# Step-by-step swaps in an antibody Fv against a Methylobacterium protein

The target was a Methylobacterium protein of unassigned function, possibly one domain of a longer chain. The binder was an antibody Fv, a heavy-chain and a light-chain variable domain, each numbered sequentially from its first residue.

Target sequence: MTGGTISFAEARRRLDEAHAAEMKRGLELIGGIVRQVAEAQGITVEDARTLMAPKIAEQIAAMNELHRLAVIDLEVLAEEGPNPRDM

Starting binder sequence: VH: EVQLVESGGGVVQPGGSLRLSCAASGFDNFLQLYHWVRQAPGKGLEWVSVIITLVGSTYYADSVKGRFSISRDDSKNSLYLQMNSLRTEDTALYYCAKSREEYDDSGRLNGLAIDVWGQGTTVTVSS VL: QSVLTQPPSASGTPGQRVTISCSGSSSNIGRFAVNWYQQLPGTAPKLLIYSNNKRPSGVPDRFSGSKSGTSASLAISGLQSEDEADYYCAALARAVIVVFGGGTKLTVL

A model of the two together, with the target as the first chain:
Amino acid sequence: MTGGTISFAEARRRLDEAHAAEMKRGLELIGGIVRQVAEAQGITVEDARTLMAPKIAEQIAAMNELHRLAVIDLEVLAEEGPNPRDM
Amino acid sequence: EVQLVESGGGVVQPGGSLRLSCAASGFDNFLQLYHWVRQAPGKGLEWVSVIITLVGSTYYADSVKGRFSISRDDSKNSLYLQMNSLRTEDTALYYCAKSREEYDDSGRLNGLAIDVWGQGTTVTVSS
Amino acid sequence: QSVLTQPPSASGTPGQRVTISCSGSSSNIGRFAVNWYQQLPGTAPKLLIYSNNKRPSGVPDRFSGSKSGTSASLAISGLQSEDEADYYCAALARAVIVVFGGGTKLTVL
């Protein structure tokens, strides 16, 4: 089993790093959508962001909840997997 | 209103490959979850895969993991399912579908309701 | 085969109430909401019940859902001939992984 498995701590760290990268990319893409809405509606970017704030908050909450579920899934696998003591 | 139209099904030998497409009308660039669900002849529904747009994360059923790959072209309103190393048990009608997140009273994500379905594209794997 | 267990068939006469059970485990129905899908012959599935007991717009109130522990139930009151269809329960099992029941063929006699 040497060289082919990683610890739970390392797996969790990788999952958290992937989530951080996904959040950054997602927020950049949302920023692009806000600018497209502003342009299409002839309003400022600030006004478009205010109009879209509830939708943006929903997006952030969804990404965070998907991460929370992924962490729980990792914890379950660490308990039930082939190496319960060493994920 | 989102509408989904699948294409790319066909007849292929075991070990072969196919790529399914799903054209989505009304697609927006916010986070959306798109699924492939299949139904073998005379059998029930089997979930296959999901892609979370915006962030690009993918998940697969154990029965297809390592053989199938779901993807999205960022420049198009299209999703794909690349199917490799096909087996006779992969024979099915393949649906493209979209879900909506469900939350409990505490605001925790607790489900995915698949509220938009295409009409399906048929894959037959046979010698 | 299927992660969630449903009876393979159910039947009733017009006007009766029928129920369709769905049995899972603590890792799916015990943690996550149950959805129900109706599949009329030759058609794609349609969302019938979500969040255990809520109906999408256009679904009559004679369809109802419930959940207790690791089990769920779909009830159809005032049964009509057009209710003849296959019915599937579904829930999350892990993260965003969806599992379906094996399906119940409902016959209206």
């Amino acid at each position: 089993m040497t060289g082919g498995t990683i610890s739970f701590a390392e797996a969790r760290r990788r999952l958290d790093e992937a989530h951080a990268a996904e959040m950054k990319r997602g927020l950049e893409l949302i920023g692009g959508i806000v600018r497209q809405v502003a342009e299409a509606q002839g309003i400022t970017v600030e006004d478009a962001r205010t109009l879209m704030a509830p939708k943006i908050a929903e997006q952030i909450a969804a990404m965070n909840e998907l991460h929370r579920l992924a962490v729980i899934d990792l914890e379950v696998l660490a308990e039930e997997g082939p190496n319960p003591r060493d994920m | 209103e989102v509408q989904l139209v699948e294409s790319g099904g066909g007849v292929v030998q075991p070990g072969g490959s196919l790529r399914l497409s799903c054209a989505a009308s009304g697609f927006d660039n916010f986070l959306q979850l798109y699924h492939w669900v299949r139904q073998a002849p005379g059998k029930g529904l089997e979930w296959v895969s999901v892609i979370i747009t915006l962030v690009g994360s993918t998940y697969y059923a154990d029965s297809v993991k390592g053989r199938f790959s779901i993807s999205r072209d960022d420049s198009k309103n299209s999703l794909y399912l690349q199917m490799n190393s096909l087996r006779t048990e992969d024979t099915a009608l393949y649906y493209c579908a979209k879900s909506r997140e469900e939350y409990d009273d505490s605001g925790r994500l607790n489900g995915l309701a698949i509220d938009v379905w295409g009409q399906g594209t048929t894959v037959t794997v046979s010698s | 085969q299927s992660v969630l267990t449903q009876p393979p068939s159910a039947s009733g006469t017009p006007g009766q109430r029928v129920t369709i059970s769905c049995s899972g485990s603590s890792s799916n129905i015990g943690r996550f909401a149950v959805n129900w899908y109706q599949q009329l012959p030759g058609t794609a599935p349609k969302l019938l019940i979500y969040s255990n007991n809520k109906r999408p717009s256009g679904v009559p109130d004679r369809f109802s859902g419930s959940k207790s522990g690791t089990s769920a139930s779909l009830a159809i009151s005032g049964l009509q001939s057009e209710d003849e269809a296959d019915y599937y329960c579904a829930a999350l099992a892990r993260a965003v992984i969806v599992v379906f029941g094996g399906g119940t063929k409902l016959t209206v006699l």

All structures and binding outcomes below were computed; nothing was measured at the bench.

## The site

The starting binder lay on a helical face of the target. Heavy-chain Phe30, Ile52 and Leu54 covered a greasy patch that included target Leu29, Ile30, Ile33, Met52, Met63 and Leu66. Charged residues surrounded it: target Glu22, Lys55, Glu65, Arg68 and Asp73. Heavy-chain Ser57 hydrogen-bonded to target Glu22, and heavy-chain Leu109 reached target Leu66 and Leu69. The light chain contributed less, through Phe32 on target Leu69 and Arg94 against target Asp73.

Each step below was compared with the parent, the best design so far.

## Step 1: heavy-chain Leu54Ile

Leu54, in CDR-H2, sat against target Gly26, Leu29, Ile30 and Met63. The swap kept the size and greasiness but moved the branch point closer to the backbone.

Tagged Leu54Ile, the binder was predicted to bind the target far less readily, and the parent stayed. The model could not place Ile54 with confidence. The likely issue was side-chain shape, since little else had changed.

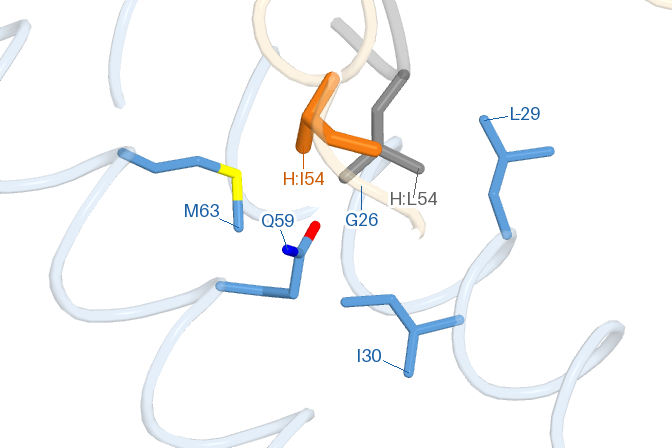
Heavy-chain Leu54Ile laid onto the earlier pose, old side chain gray, new one orange, with target Gly26, Leu29, Ile30, Gln59 and Met63 in blue. Here and below, any dashes link polar atoms that lie close in one sampled model; the discussion ignores those that don't recur across predictions.

## Step 2: heavy-chain Ile52Val

Ile52, also in CDR-H2, rested on target Leu66. Valine is the same kind of side chain, one carbon shorter.

Binding call from the model: greatly weakened relative to the parent, which was kept. No reliable placement of Val52 emerged. Lost greasy reach toward target Leu66 may have contributed, though so large a drop from one carbon was not fully explained.

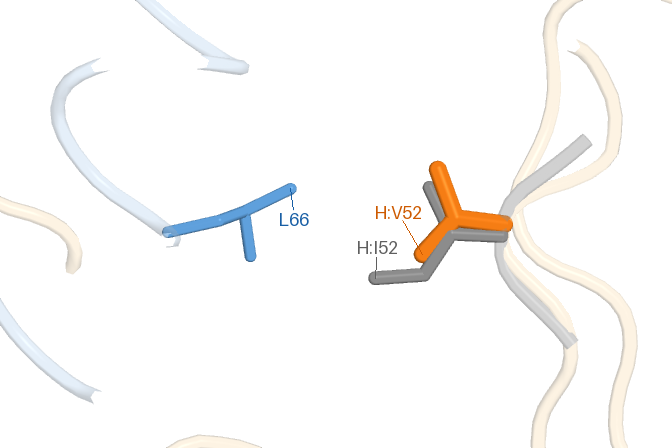
Heavy-chain Ile52Val laid onto the earlier pose, with target Leu66.

## Step 3: heavy-chain Phe30Tyr

Phe30, in CDR-H1, touched target Ile33, Met52, Lys55 and Gln59. Tyrosine kept the ring and added a hydroxyl.

With Phe30Tyr tried, binding dropped sharply, per model, and the parent stood. The pose around Tyr30 was uncertain. The added polar group probably suited this largely greasy contact poorly.

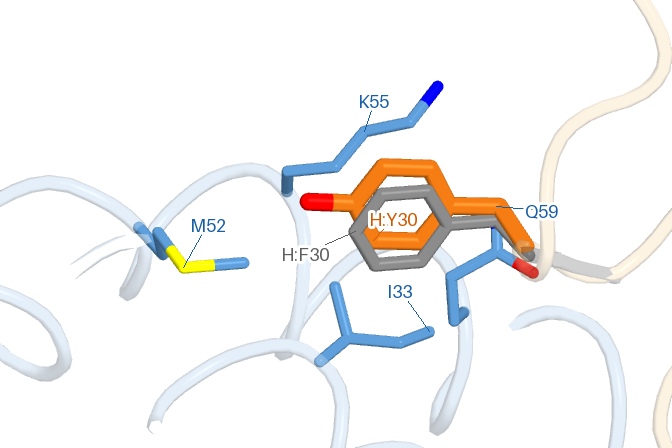
Heavy-chain Phe30Tyr, with target Ile33, Met52, Lys55 and Gln59.

## Step 4: heavy-chain Val55Pro

Val55, in CDR-H2, lay against target Glu22 and Met63. Proline is similar in bulk but has a more rigid backbone.

Tagged Val55Pro, the binder was predicted to bind about as before, so the swap was not carried forward. Pro55 kept both contacts. Elsewhere, heavy-chain Asp28 gained a salt bridge with target Lys55, Phe30 reached target Ile56 and Leu31 reached target Gln59, while Leu31 left target Ala62 and Leu109 left target Leu66. These gains and losses may have roughly cancelled.

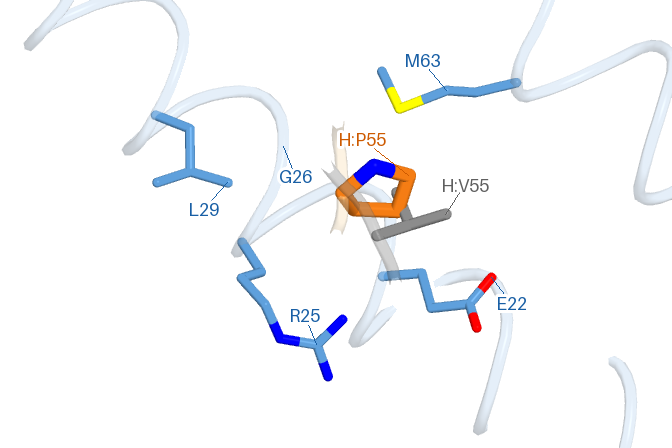
Heavy-chain Val55Pro, with target Glu22, Arg25, Gly26, Leu29 and Met63.

## Step 5: heavy-chain Arg108Gly

Arg108, in CDR-H3, lay along target Arg68 despite the matching positive charges. Glycine removed both the charge and the side chain.

Binding call from the model: greatly weakened relative to the parent, which remained in place. Gly108 had no dependable pose. Relief from like charge evidently did not make up for the loss; the missing side-chain contact and a looser loop were plausible causes.

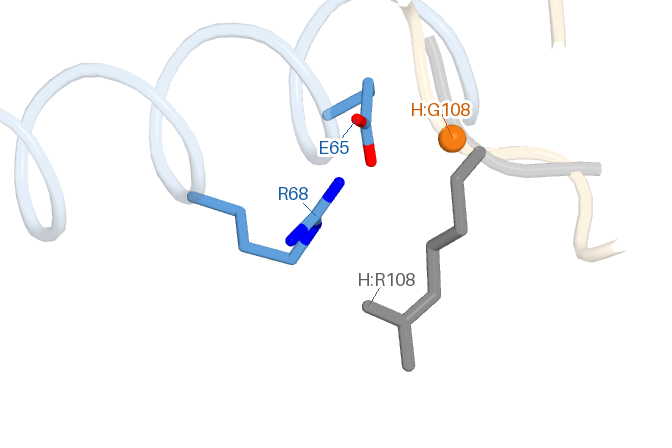
Heavy-chain Arg108Gly, with target Glu65 and Arg68.

## Step 6: heavy-chain Leu54Tyr

This swap returned to Leu54 and its contacts with target Gly26, Leu29, Ile30 and Met63, now with a large aromatic side chain.

With Leu54Tyr tried, binding fell steeply, per model; the parent was retained. Tyr54 could not be positioned confidently. Its extra bulk and hydroxyl probably fitted poorly where leucine had sat.

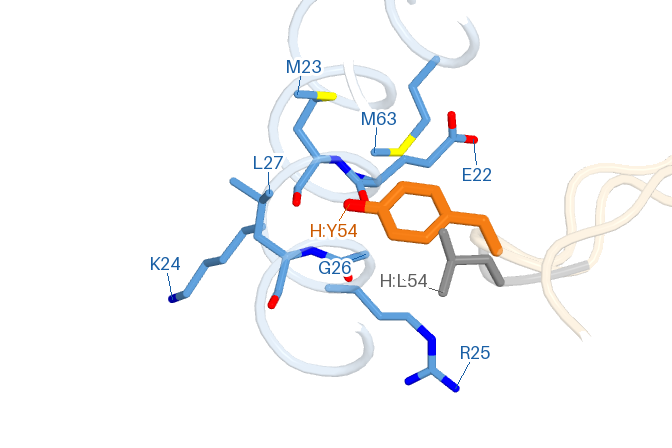
Heavy-chain Leu54Tyr laid onto the earlier pose, with target Glu22, Met23, Lys24, Arg25, Gly26, Leu27 and Met63.

## Step 7: heavy-chain Ser57Gln with light-chain Arg94Phe

Two swaps were made together. Heavy-chain Ser57, in CDR-H2, hydrogen-bonded to target Glu22; light-chain Arg94, in CDR-L3, lay against target Asp73. The first became longer but stayed neutral, and the second exchanged positive charge for an aromatic ring.

Tagged with both, the binder was predicted to bind far less readily, and neither swap was kept. Neither new residue had a trustworthy pose. Losing the positive charge near target Asp73 could have hurt, but the pair alone could not assign blame.

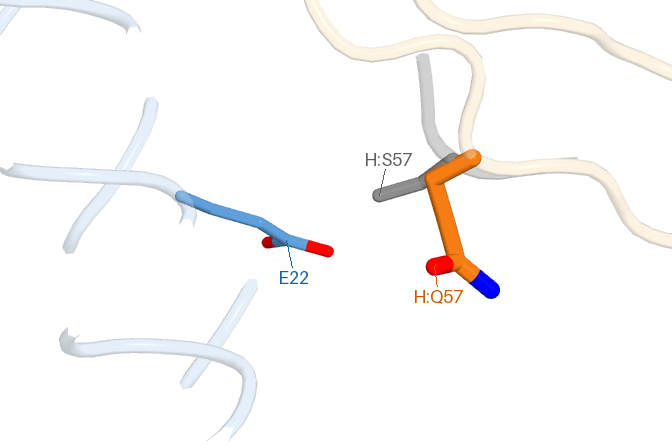
Heavy-chain Ser57Gln laid onto the earlier pose, with target Glu22.

## Step 8: heavy-chain Ser57Gln

Here the heavy-chain swap was made alone, again replacing the serine that hydrogen-bonded to target Glu22.

Binding call from the model: greatly weakened relative to the parent, which was kept. Gln57 again lacked a settled pose. This swap was therefore enough to cause a large predicted drop by itself, while the effect of light-chain Arg94Phe remained unknown. Glutamine can hydrogen-bond too, so the contacts did not explain why it failed.

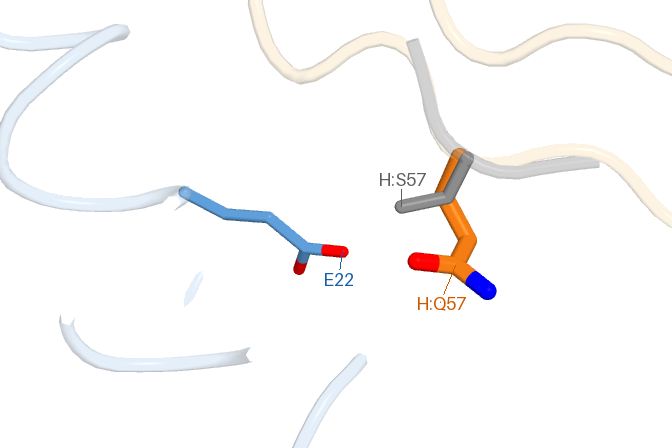
Heavy-chain Ser57Gln, with target Glu22.

## Step 9: heavy-chain Glu101Ile

Glu101, in CDR-H3, had no steady contact with the target. The swap replaced a negative charge with a greasy side chain.

With Glu101Ile tried, binding rose, per model, and the swap was carried into a new parent. Ile101 settled against target Ala62. A greasy side chain probably suited this small, nonpolar neighbor better than a charged one.

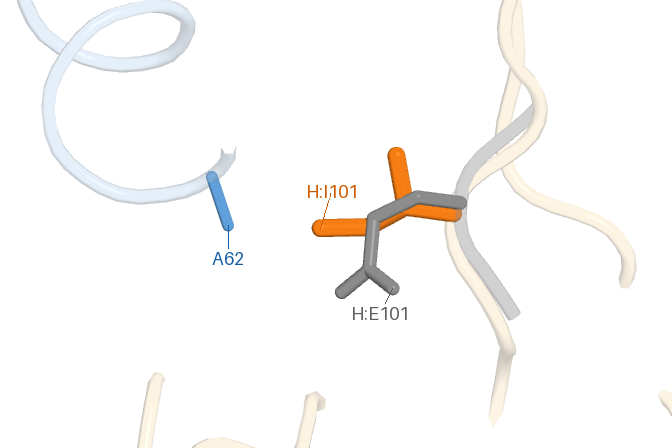
Heavy-chain Glu101Ile, with target Ala62.

## Step 10: heavy-chain Phe30Thr

Phe30 still covered target Ile33, Met52, Lys55 and Gln59. Threonine is much smaller, more polar and not aromatic.

Tagged Phe30Thr, the binder was predicted to bind far less readily, leaving the parent unchanged. The model gave no firm position for Thr30. The likely cost was the broad greasy surface of the ring.

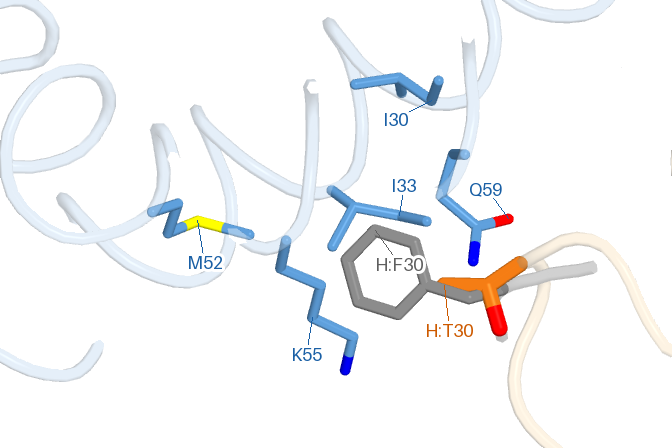
Heavy-chain Phe30Thr, with target Ile30, Ile33, Met52, Lys55 and Gln59.

## Step 11: heavy-chain Leu31Val

Leu31, in CDR-H1, made a backbone hydrogen bond to target Gln59 and placed its side chain on target Ala62. Valine shortened that side chain.

Binding call from the model: weakened relative to the parent, which stayed. The backbone hydrogen bond survived, but the contact with target Ala62 disappeared, as did that of heavy-chain Leu54 with target Gly26. The shorter side chain probably gave up useful greasy contact.

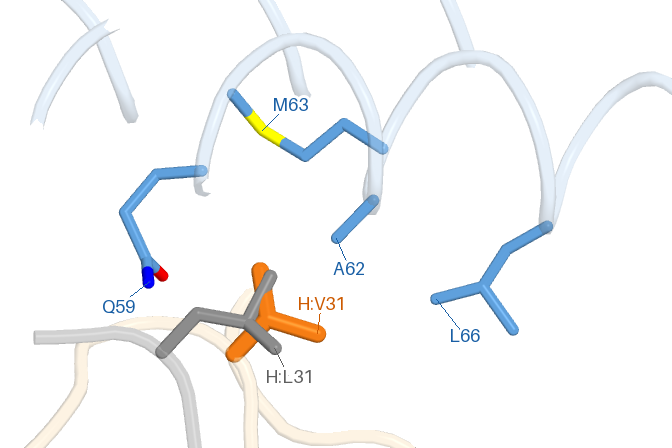
Heavy-chain Leu31Val, with target Gln59, Ala62, Met63 and Leu66.

## Step 12: heavy-chain Leu54Ser

In this parent, Leu54 rested on target Gly26 and Leu29. Serine was both smaller and polar.

With Leu54Ser tried, binding dropped sharply, per model, and the parent was retained. Ser54 only grazed target Arg25, Gly26, Leu29 and Gln59. It probably offered too little greasy surface.

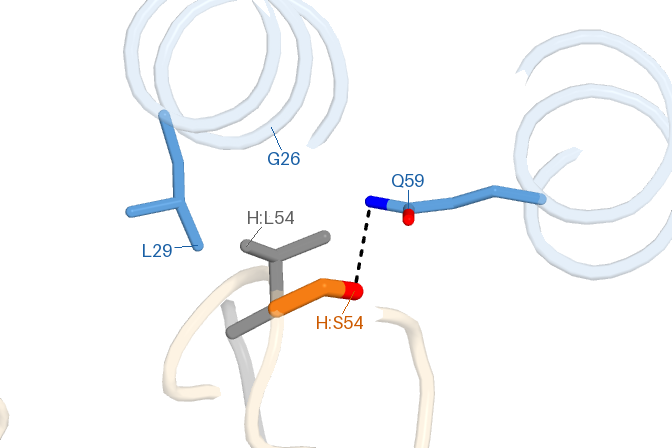
Heavy-chain Leu54Ser, with target Gly26, Leu29 and Gln59.

## Step 13: heavy-chain Ile52Leu

Ile52 still lay on target Leu66. Leucine has the same number of carbons, branched farther out.

Tagged Ile52Leu, the binder was predicted to bind far less readily; the parent stayed. Leu52 held no steady target contact. Heavy-chain Leu31 also lost target Ala62, and Leu54 lost target Gly26 and Leu29. With size matched, side-chain shape was the likelier problem.

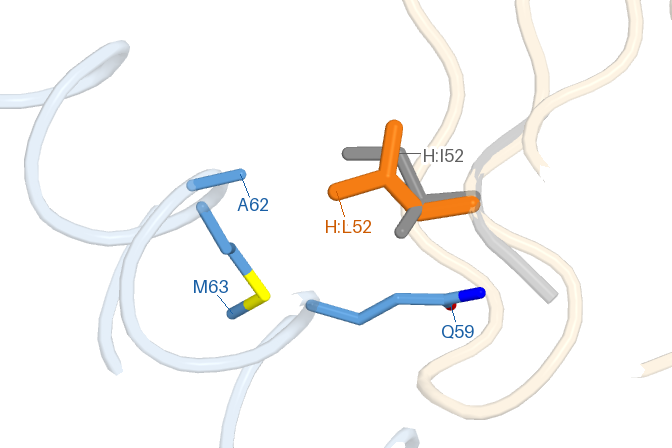
Heavy-chain Ile52Leu, the old binder laid onto the new pose, with target Gln59, Ala62 and Met63.

## Step 14: heavy-chain Val55Ile

Val55 in this parent touched target Glu22. Isoleucine added one carbon.

Binding call from the model: improved relative to the parent, so Ile55 was carried forward beside Ile101. Ile55 kept target Glu22 and also met target Met63. The extra greasy surface probably helped.

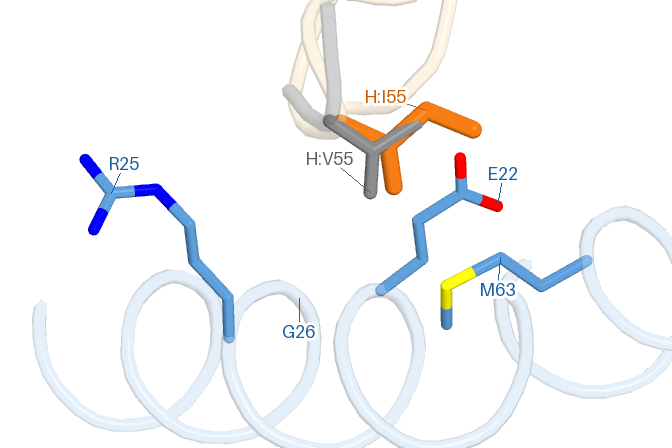
Heavy-chain Val55Ile, with target Glu22, Arg25, Gly26 and Met63.

## Step 15: heavy-chain Ile55Pro

The new Ile55, on target Glu22 and Met63, was exchanged for proline.

With Ile55Pro tried, binding dropped, per model, and Ile55 stayed in the parent. Pro55 held both contacts and added a backbone hydrogen bond to target Arg25. Heavy-chain Asp28 paired with target Lys55, Phe30 reached target Ile56, and Leu54 gained a backbone hydrogen bond to target Gln59. Yet Ile52 lost target Leu66, a greasy contact that may have mattered more.

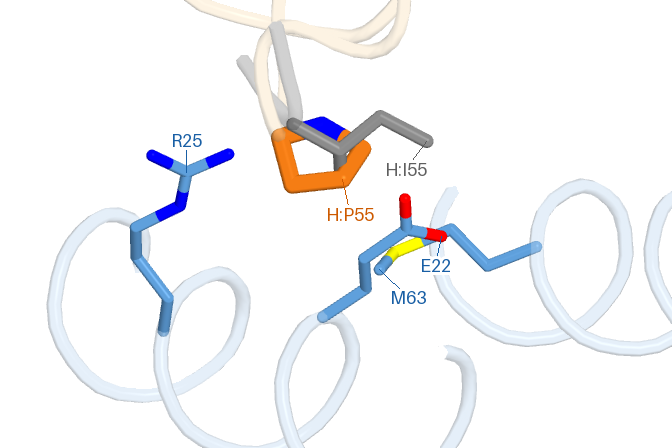
Heavy-chain Ile55Pro, with target Glu22, Arg25 and Met63.

## Step 16: heavy-chain Ser57Arg with light-chain Ile97Tyr

Two swaps were again combined. Heavy-chain Ser57 hydrogen-bonded to target Glu22; light-chain Ile97, in CDR-L3, had no steady target contact. One gained a long, positively charged side chain, the other an aromatic one.

Tagged with both, the binder was predicted to bind more readily, and both were carried forward. Arg57 formed a salt bridge with target Glu22 and a side-chain hydrogen bond to the backbone of target Leu66. Tyr97 merely brushed target Asp73, while light-chain Ala95 lost its backbone hydrogen bond there. Opposite charges made Arg57 the likelier contributor, but the swaps were never separated.

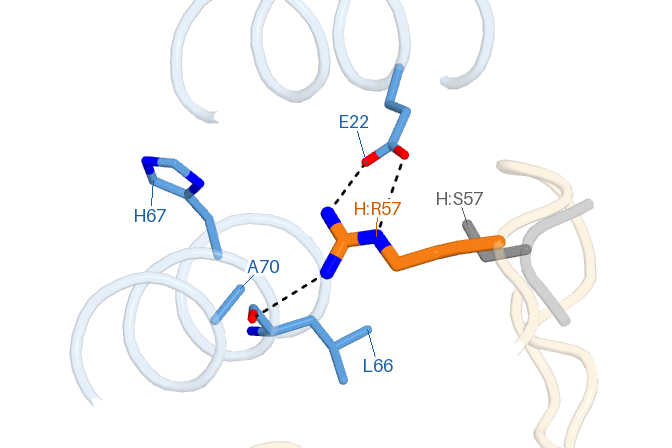
Heavy-chain Ser57Arg, with target Glu22, Leu66, His67 and Ala70.

## Step 17: heavy-chain Tyr103Leu

Tyr103, in CDR-H3, made only light contact with target Ala62 and Glu65. Leucine removed the ring and hydroxyl.

Binding call from the model: weakened relative to the parent, which was kept. Leu103 gained firmer contact with target Ala61 and Ala62. However, heavy-chain Leu31 lost target Ala62, Leu109 lost target Leu66, and light-chain Phe32 lost target Leu69. The local gain probably did not cover those losses.

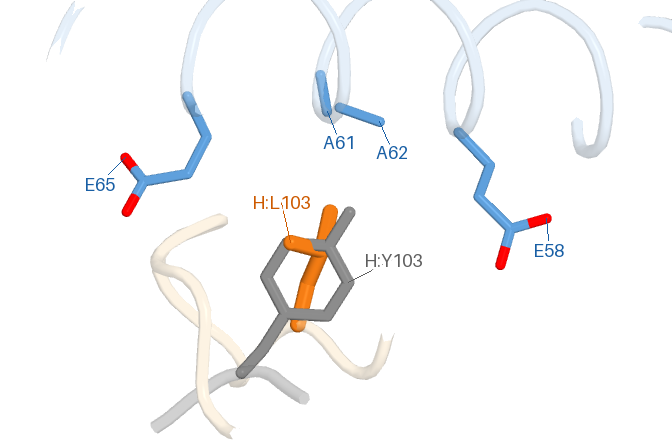
Heavy-chain Tyr103Leu, with target Glu58, Ala61, Ala62 and Glu65.

## The best design

The overall best was the parent from step 16, carrying heavy-chain Glu101Ile, Val55Ile and Ser57Arg with light-chain Ile97Tyr. It was predicted to bind far better than the starting design, with a confidently modelled interface.

Final binder sequence: VH: EVQLVESGGGVVQPGGSLRLSCAASGFDNFLQLYHWVRQAPGKGLEWVSVIITLIGRTYYADSVKGRFSISRDDSKNSLYLQMNSLRTEDTALYYCAKSRIEYDDSGRLNGLAIDVWGQGTTVTVSS VL: QSVLTQPPSASGTPGQRVTISCSGSSSNIGRFAVNWYQQLPGTAPKLLIYSNNKRPSGVPDRFSGSKSGTSASLAISGLQSEDEADYYCAALARAVYVVFGGGTKLTVL

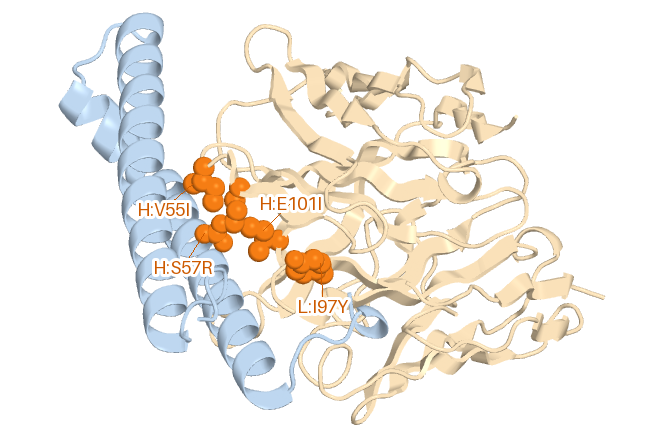
The whole final complex, target pale blue and binder pale orange, with the side chains that differ from the start as orange spheres.

## What this target wants from a binder

The predictions favored a greasy heavy-chain core with exacting shapes. Position 30 called for phenylalanine: both tyrosine and threonine cost heavily. Position 52 called for isoleucine, since valine and leucine each failed badly. Position 54 called for leucine; isoleucine, tyrosine and serine all brought large predicted losses. Leucine at position 31 was preferred over valine.

At position 55, isoleucine did best, while proline matched valine but fell short of isoleucine. Isoleucine at position 101 was favored over glutamate, next to target Ala62.

Near target Glu22, position 57 appeared to favor arginine, though that gain came with light-chain Ile97Tyr and cannot be credited to it alone. Glutamine there was predicted to be very costly. Arginine at position 108 was worth keeping over glycine despite nearby target Arg68, and tyrosine at position 103 over leucine.

On the light chain, Arg94 formed a salt bridge with target Asp73 in the final model, which makes a positive charge there reasonable to keep, though its replacement was never tested alone. Overall, the predictions advised against polar or undersized side chains in the greasy core, and against assuming that a similar residue would be a safe substitute.